The target was glutathione peroxidase from Euphyllophyta.

Target sequence: MASQSSQTSVYDFTVKDARGKDVDLSIYKGKVLLIVNVASECGLTDSNYTELSQLYEKYKDQGFEILAFPCNQFGAQEPGNNEQILEFACTRFKAEYPIFDKIDVNGDNASPLYKFLKSGNWGLYAGDIQWNFSKYLINKDGQVARRYYPTTSPLSLEISEINAEK

Starting minibinder sequence: QPPGPIFLELMRQFNAHSGDRAALRRIMRRVRRLHRETGGRLMSEEDFELLEVVYNDFMRALARQ

The predicted pose of the binder on its target:
């Protein structure tokens, strides 16, 4: 039996960091997570990266983590390699949260993590990712608590929603 | 909430015409008119807001070519 078919939380997944090294997401156990697919050339890029940095600075020491996954599937708006993506996000927007290896989020080659996020059996909308900067809020048990549209700004997530999931 | 069927069809149309500035403008002009004429009931507010973002991204990409 494949152990991957029994996965029940985000903490059961391994992803690749920007250098291609495996990262077991169980290292984030006990934290509230915001998982976001990102792109450098989207109309939503500047506002989202600016607000993600502000959100992270405020809550990173309170059991909160942002996990950003570059994705080129929406408008081909993330064409760069991982080094260019990190340089853009880190130097222009001071992104200090993890930015991982570029992935697919839709289709047959979607990241296993995103297939799990999209499964929807926790009362959330099931279905494909709509555009750049779709957001998933993950509770301390590694379950999807909420899914947000790309147009939902990072700062519009009230502290009460983040704290309620702690 | 999942995107509605009208939004999904318009996304298909934008992709099919991704290199055709005039077609994209005609489609979006018609969509804006119908959305206004239906009192904002053509699609959800969230879908319409996202469609505006997507349209502007396609137009920006064309301007860079």
């Amino acid at each position: 039996m494949a152990s991957q078919s029994s996965q029940t939380s985000v903490y059961d997944f391994t992803v690749k960091d920007a250098r291609g090294k495996d990262v077991d997401l169980s290292i984030y156990k006990g934290k509230v997570l915001l998982i976001v697919n990102v792109a450098s050339e989207c109309g939503l890029t500047d506002s989202n990266y600016t607000e993600l940095s502000q959100l992270y600075e405020k809550y990173k020491d309170q059991g909160f983590e942002i996990l950003a996954f570059p994705c080129n599937q929406f408008g081909a708006q993330e064409p760069g390699n991982n080094e260019q993506i990190l340089e853009f996000a880190c130097t222009r927007f001071k992104a200090e949260y993890p930015i991982f290896d570029k992935i697919d989020v839709n289709g047959d080659n979607a990241s296993p993590l995103y297939k799990f996020l999209k499964s929807g059996n926790w009362g959330l909308y099931a279905g494909d990712i709509q555009w750049n900067f779709s957001k998933y809020l993950i509770n301390k048990d590694g379950q999807v608590a909420r899914r947000y549209y790309p147009t939902t700004s990072p700062l519009s997530l009230e502290i009460s929603e983040i704290n309620a999931e702690k | 909430q999942p995107p509605g069927p009208i939004f999904l069809e318009l996304m298909r149309q934008f992709n099919a015409h991704s290199g055709d500035r005039a077609a994209l403008r005609r489609i979006m002009r018609r969509v804006r008119r119908l959305h206004r004429e239906t009192g904002g009931r053509l699609m959800s507010e969230e879908d319409f807001e996202l469609l505006e973002v997507v349209y502007n991204d396609f137009m920006r990409a064309l301007a860079r070519q």

All structures and binding outcomes described here were predicted by computation, and none was measured.

## Round 1: P3S, D57S, R60N

With the binder mutations P3S, D57S and R60N, the design was expected to bind about as well as its parent, the starting sequence. In the parent, P3 lay against target Q130, R60 grazed target C42 and G43, and D57 hydrogen-bonded to target Q77, W131 and the G43 backbone. The variant could not be placed reliably on the target, so the tie did not establish that these contacts were dispensable. The parent was kept.

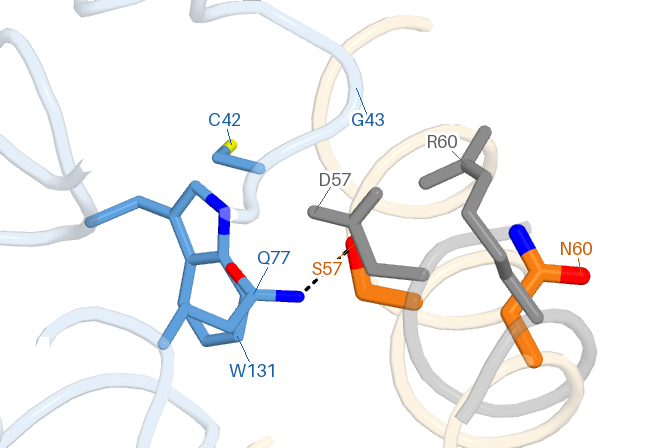
D57S and R60N near target C42, G43, Q77 and W131, with old side chains in gray, new ones in orange and target residues in blue. The close-ups each come from a single predicted structure, whose polar contacts are dashed; only those that persist from model to model count as bonds in the text.

## Round 2: E46D, V53L, R60N

Combining E46D, V53L and R60N on binder helix 3 was expected to give a weaker binder. E46 had rested on target Y149, and V53 on target L44. Shortening the first or enlarging the second may have spoiled the fit, but the variant's binding mode was uncertain and no single mutation could be blamed.

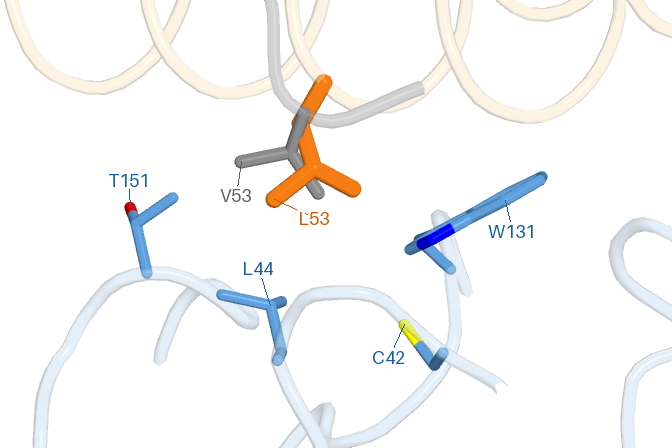
V53L with target C42, L44, W131 and T151.

## Round 3: P2V

P2V, in the binder's N-terminal loop, left the expected binding strength essentially unchanged and was not adopted. Proline and valine each only brushed target Y149, consistent with a peripheral position.

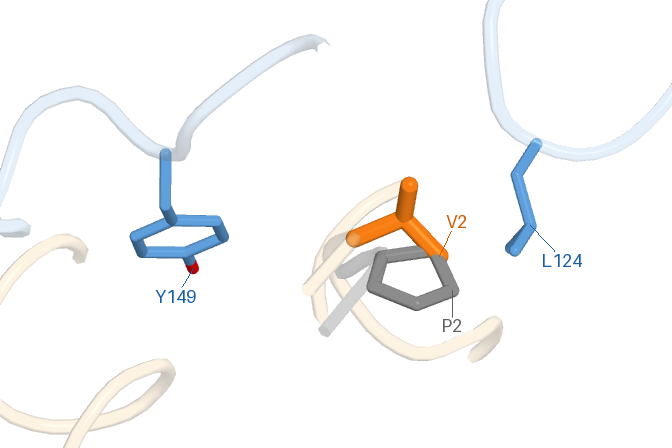
P2V near target L124 and Y149, with the old binder superimposed on the new pose.

## Round 4: D47K

The helix 3 mutation D47K was expected to make a stronger binder, and this variant became the parent. Aspartate had hydrogen-bonded to target Y149, whereas lysine packed against it, plausibly because a long aliphatic stem suits an aromatic ring. Binder F7 also gained contact with target Q130, and the backbone of binder E46 formed a hydrogen bond to target T151. Binder P3 left target Q130, and binder L50 left target Y149, so the benefit may have reflected a broader adjustment of the interface.

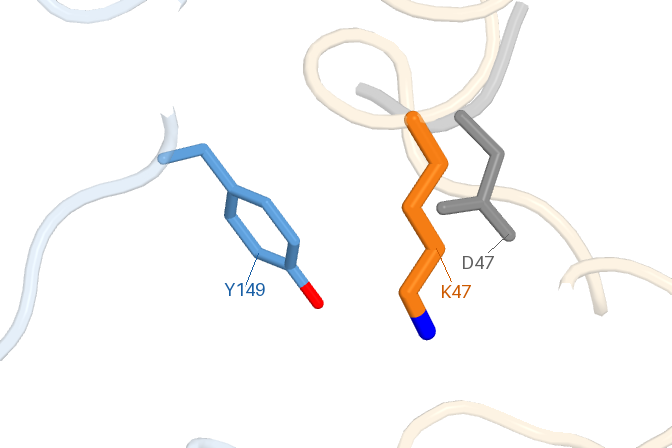
D47K beside target Y149.

## Round 5: L50I

The L50I variant was expected to be a much weaker binder. From helix 3, L50 had nestled against target W131, P150 and T151; with isoleucine, no reliable complex was predicted. The two residues are alike in size and hydrophobicity, which suggested that this site depended on shape and disfavored branching next to the backbone.

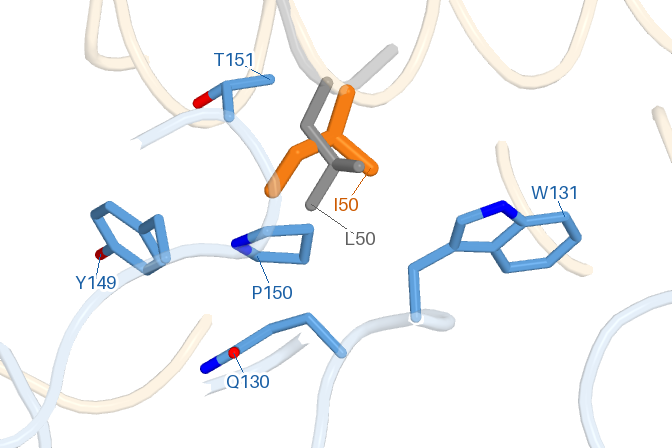
L50I among target Q130, W131, Y149, P150 and T151.

## Round 6: V53I

A weaker binder was expected from V53I on helix 3. Both side chains contacted target L44, but the hydrogen bond between the binder's E46 backbone and target T151 disappeared. The extra carbon may have nudged the helix out of its earlier seating.

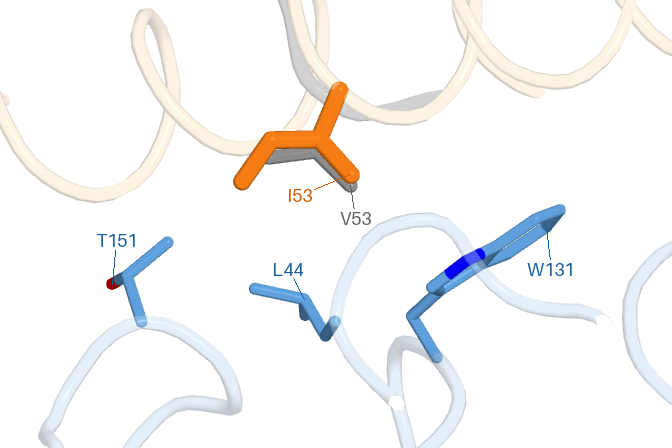
V53I with target L44, W131 and T151.

## Round 7: R60E

R60E reversed a charge late in helix 3 and was expected to weaken binding. Arginine had made only glancing contact with target G43, and the variant's placement was uncertain. So marginal a contact did not explain the result.

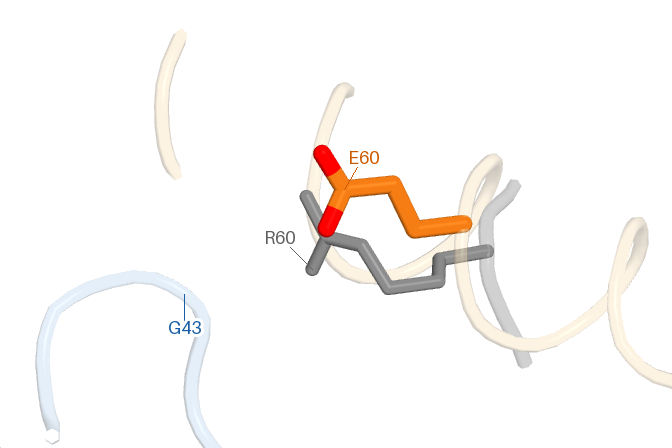
R60E near target G43.

## Round 8: N15M, E49N, F58D

The design carrying N15M, E49N and F58D was expected to be a weaker binder than the parent. On helix 1, M15 engaged target W131 more fully than asparagine had, and on helix 3, N49 preserved the contact with target T151. However, D58 lost the packing that F58 had made with target W131, and binder D57 lost contact with target C42. Replacing an aromatic partner of tryptophan with a carboxylate was a plausible cause, although it was not tested alone.

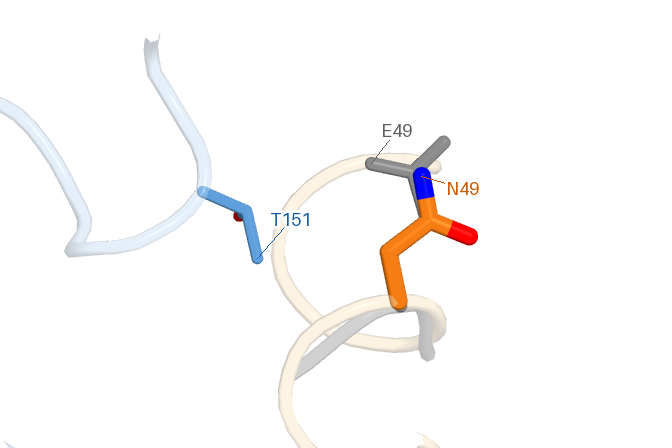
E49N beside target T151.

## Round 9: F58Y

With F58Y, the design was expected to be a much stronger binder, and it replaced the parent. Tyrosine lay against target W131 as phenylalanine had, so the contacts did not account for the size of the gain. Its hydroxyl may have suited a partly exposed position while the ring preserved aromatic packing.

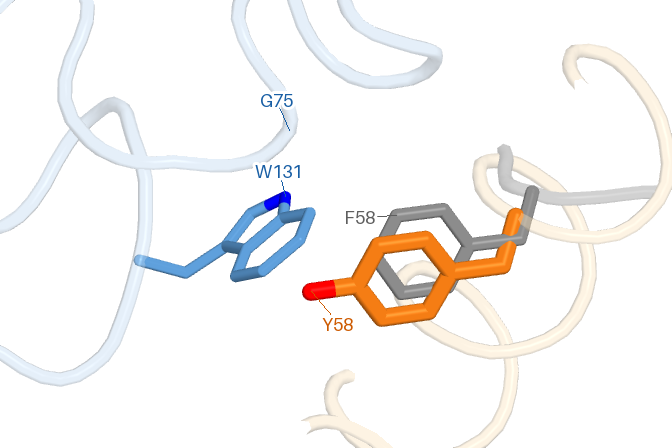
F58Y with target G75 and W131.

## Round 10: F7N

F7N on helix 1 was expected to yield a weaker binder. Phenylalanine had packed against target Q130 and Y149, and asparagine hydrogen-bonded to both instead. Binder L50 regained contact with target Y149, while binder D57 lost its hydrogen bond to target W131. The new polar bonds, which compete with water, apparently did not make up for the missing ring.

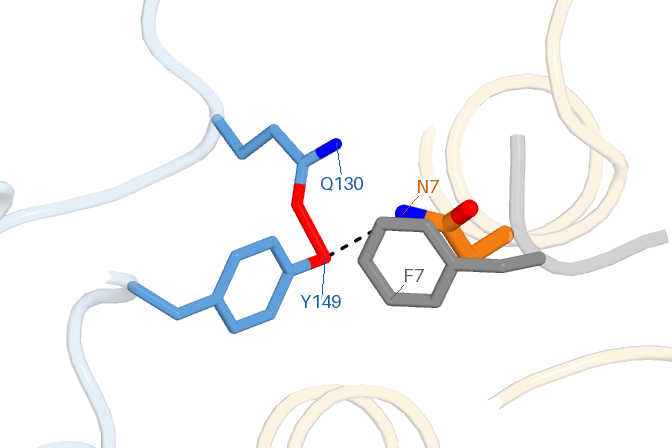
F7N with target Q130 and Y149.

## Round 11: E49A

The E49A variant was expected to bind more weakly. Alanine on helix 3 still touched target T151, as glutamate had, and binder P2 and P3 gained contacts with target Y125. The contacts offered no clear explanation, although glutamate's length or charge may have mattered.

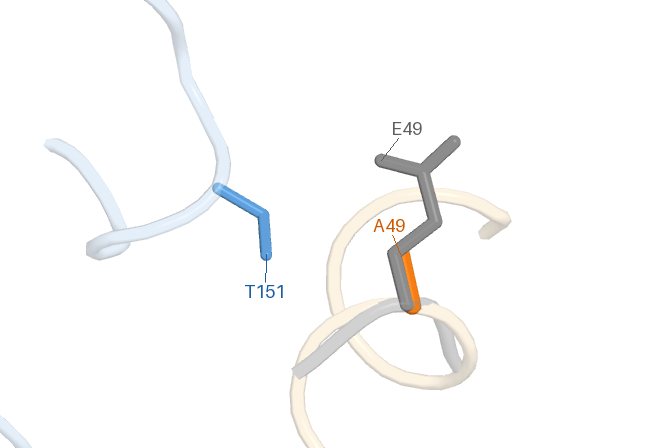
E49A beside target T151.

## Round 12: G4S

G4S was expected to make the binder neither stronger nor weaker, and the parent was retained. Neither glycine nor serine at this loop position made a consistent contact with the target.

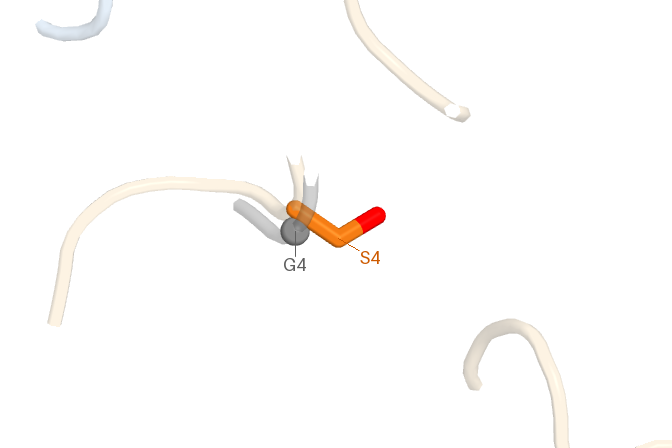
G4S, with no target residue near enough to be shown.

## Round 13: F7I, E46L, L50N

Together, F7I, E46L and L50N were expected to produce a much weaker binder. In the parent, F7 contacted target Q130 and Y149, E46 met target T151 and T152, and L50 sat against target W131, P150 and T151. The variant had no dependable predicted arrangement. A polar amide at the largely hydrophobic site of L50 was a likely liability, given round 5, but its effect could not be separated from the others.

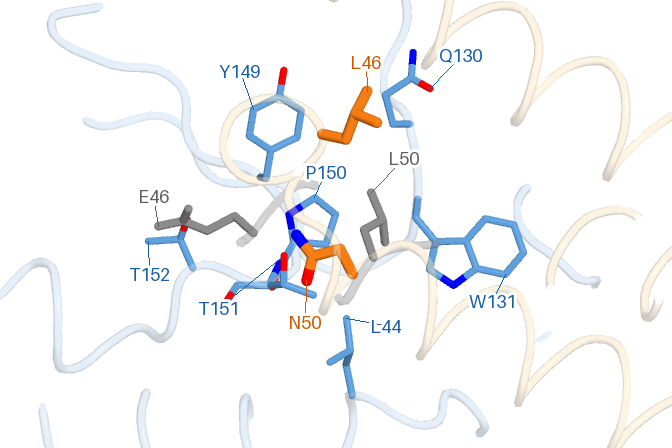
L50N and E46L superimposed on the parent's pose, near target W131, Y149, P150, T151 and T152.

## Round 14: F7W

A much weaker binder was expected from F7W. Tryptophan contacted the same target residues as phenylalanine, Q130 and Y149, so no lost contact explained the decline. Taken with F7N, the result suggested that this helix 1 position favored a ring of phenylalanine's size, with the indole perhaps too bulky.

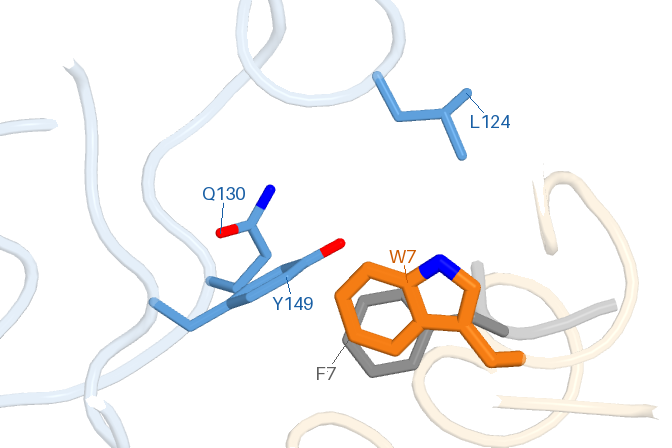
F7W with target L124, Q130 and Y149.

## Round 15: E46Y

E46Y, early in helix 3, was expected to make a weaker binder. Tyrosine retained the backbone hydrogen bond to target T151 and the contact with target T152, and it added packing against target Y149. The extra contact thus brought no net benefit, possibly because added bulk or lost charge outweighed it.

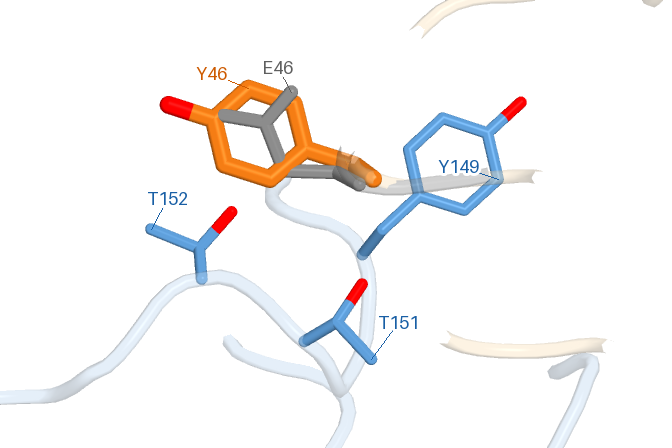
E46Y with target Y149, T151 and T152.

## Round 16: F14L, M28Q, K47E

The variant with F14L, M28Q and K47E was expected to be a stronger binder, and all three mutations were carried forward. Position 14 on helix 1 and position 28 on helix 2 had no persistent target contact before or after. E47 both packed against and hydrogen-bonded to target Y149, uniting the interactions that lysine and aspartate had made separately, while binder D57 lost its hydrogen bond to target W131. Glutamate's reach and carboxylate offered a reasonable explanation, but indirect effects of the other two mutations could not be excluded.

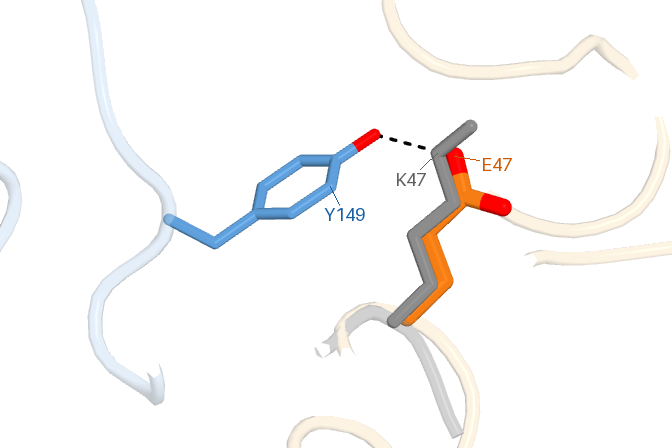
K47E beside target Y149.

## Round 17: P3V, E46W, E49D

Introducing P3V, E46W and E49D was expected to give a much weaker binder. Binder position 3 shifted from target Y149 to Y125. W46 still contacted target Y149 but lacked the backbone hydrogen bond to target T151, which the shorter D49 scarcely reached. Binder E47 also lost both interactions with target Y149. New contacts from binder Q1, P2 and Y58 to target Y149, Y125 and G75, respectively, apparently did not compensate. The contributions of the three mutations remained unresolved.

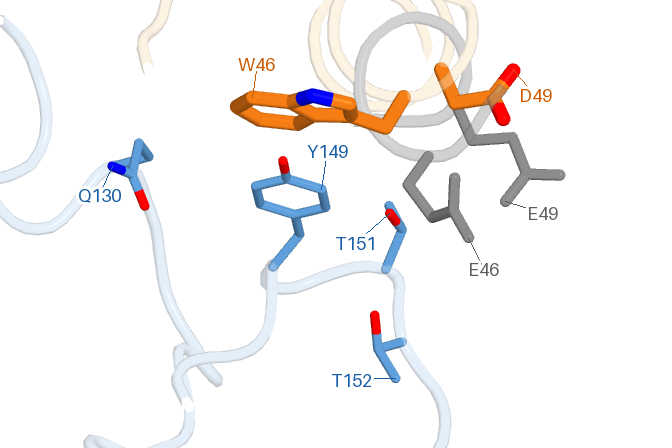
E46W and E49D with target Q130, Y149, T151 and T152.

## Final design and target preferences

The best design came from round 16 and was expected to be a much stronger binder than the starting sequence. It differed from the start by F14L, M28Q, D47E and F58Y, and its interface was predicted with confidence.

Final sequence: QPPGPIFLELMRQLNAHSGDRAALRRIQRRVRRLHRETGGRLMSEEEFELLEVVYNDYMRALARQ

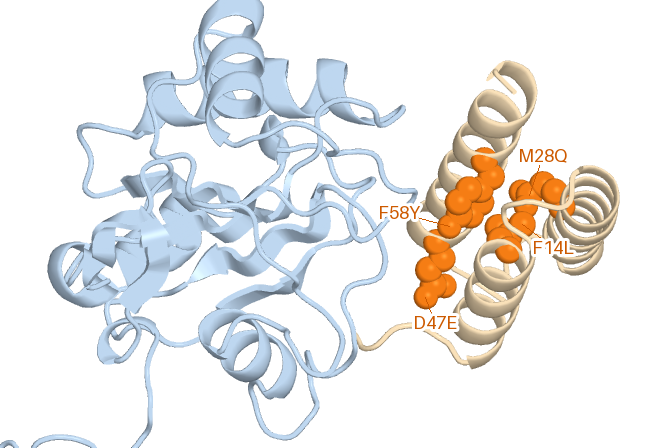
The final complex, with the target in pale blue, the binder in pale orange and side chains that differ from the start as orange spheres.

The predictions favored an interface carried by binder helix 3, with closely fitted hydrophobic side chains. These were leucine at 50 against target W131, P150 and T151, valine at 53 against target L44, and tyrosine at 58 against target W131. F58Y gave the largest predicted gain of any round. Binder V54 also contacted target W131 but was never varied. From helix 1, phenylalanine was preferred at 7, where it met target Q130 alongside the untested binder M11.

Around this core, the predictions favored longer polar side chains. At binder position 47, lysine improved on aspartate beside target Y149, and the best design had glutamate, although that change was never isolated. Glutamate was also preferred at 46, next to target Y149 and T151, and at 49, next to target T151. Binder D57 kept hydrogen bonds to target Q77 and the G43 backbone, but its importance was not tested alone.

The predictions disfavored isoleucine at binder positions 50 and 53, asparagine or tryptophan at 7, tyrosine at 46, alanine at 49 and glutamate at 60, whereas the single mutations at loop positions 2 and 4 made little difference. Additional contacts or hydrogen bonds did not reliably improve predicted binding, which appeared to depend more on matching the size and shape of each side chain to its site.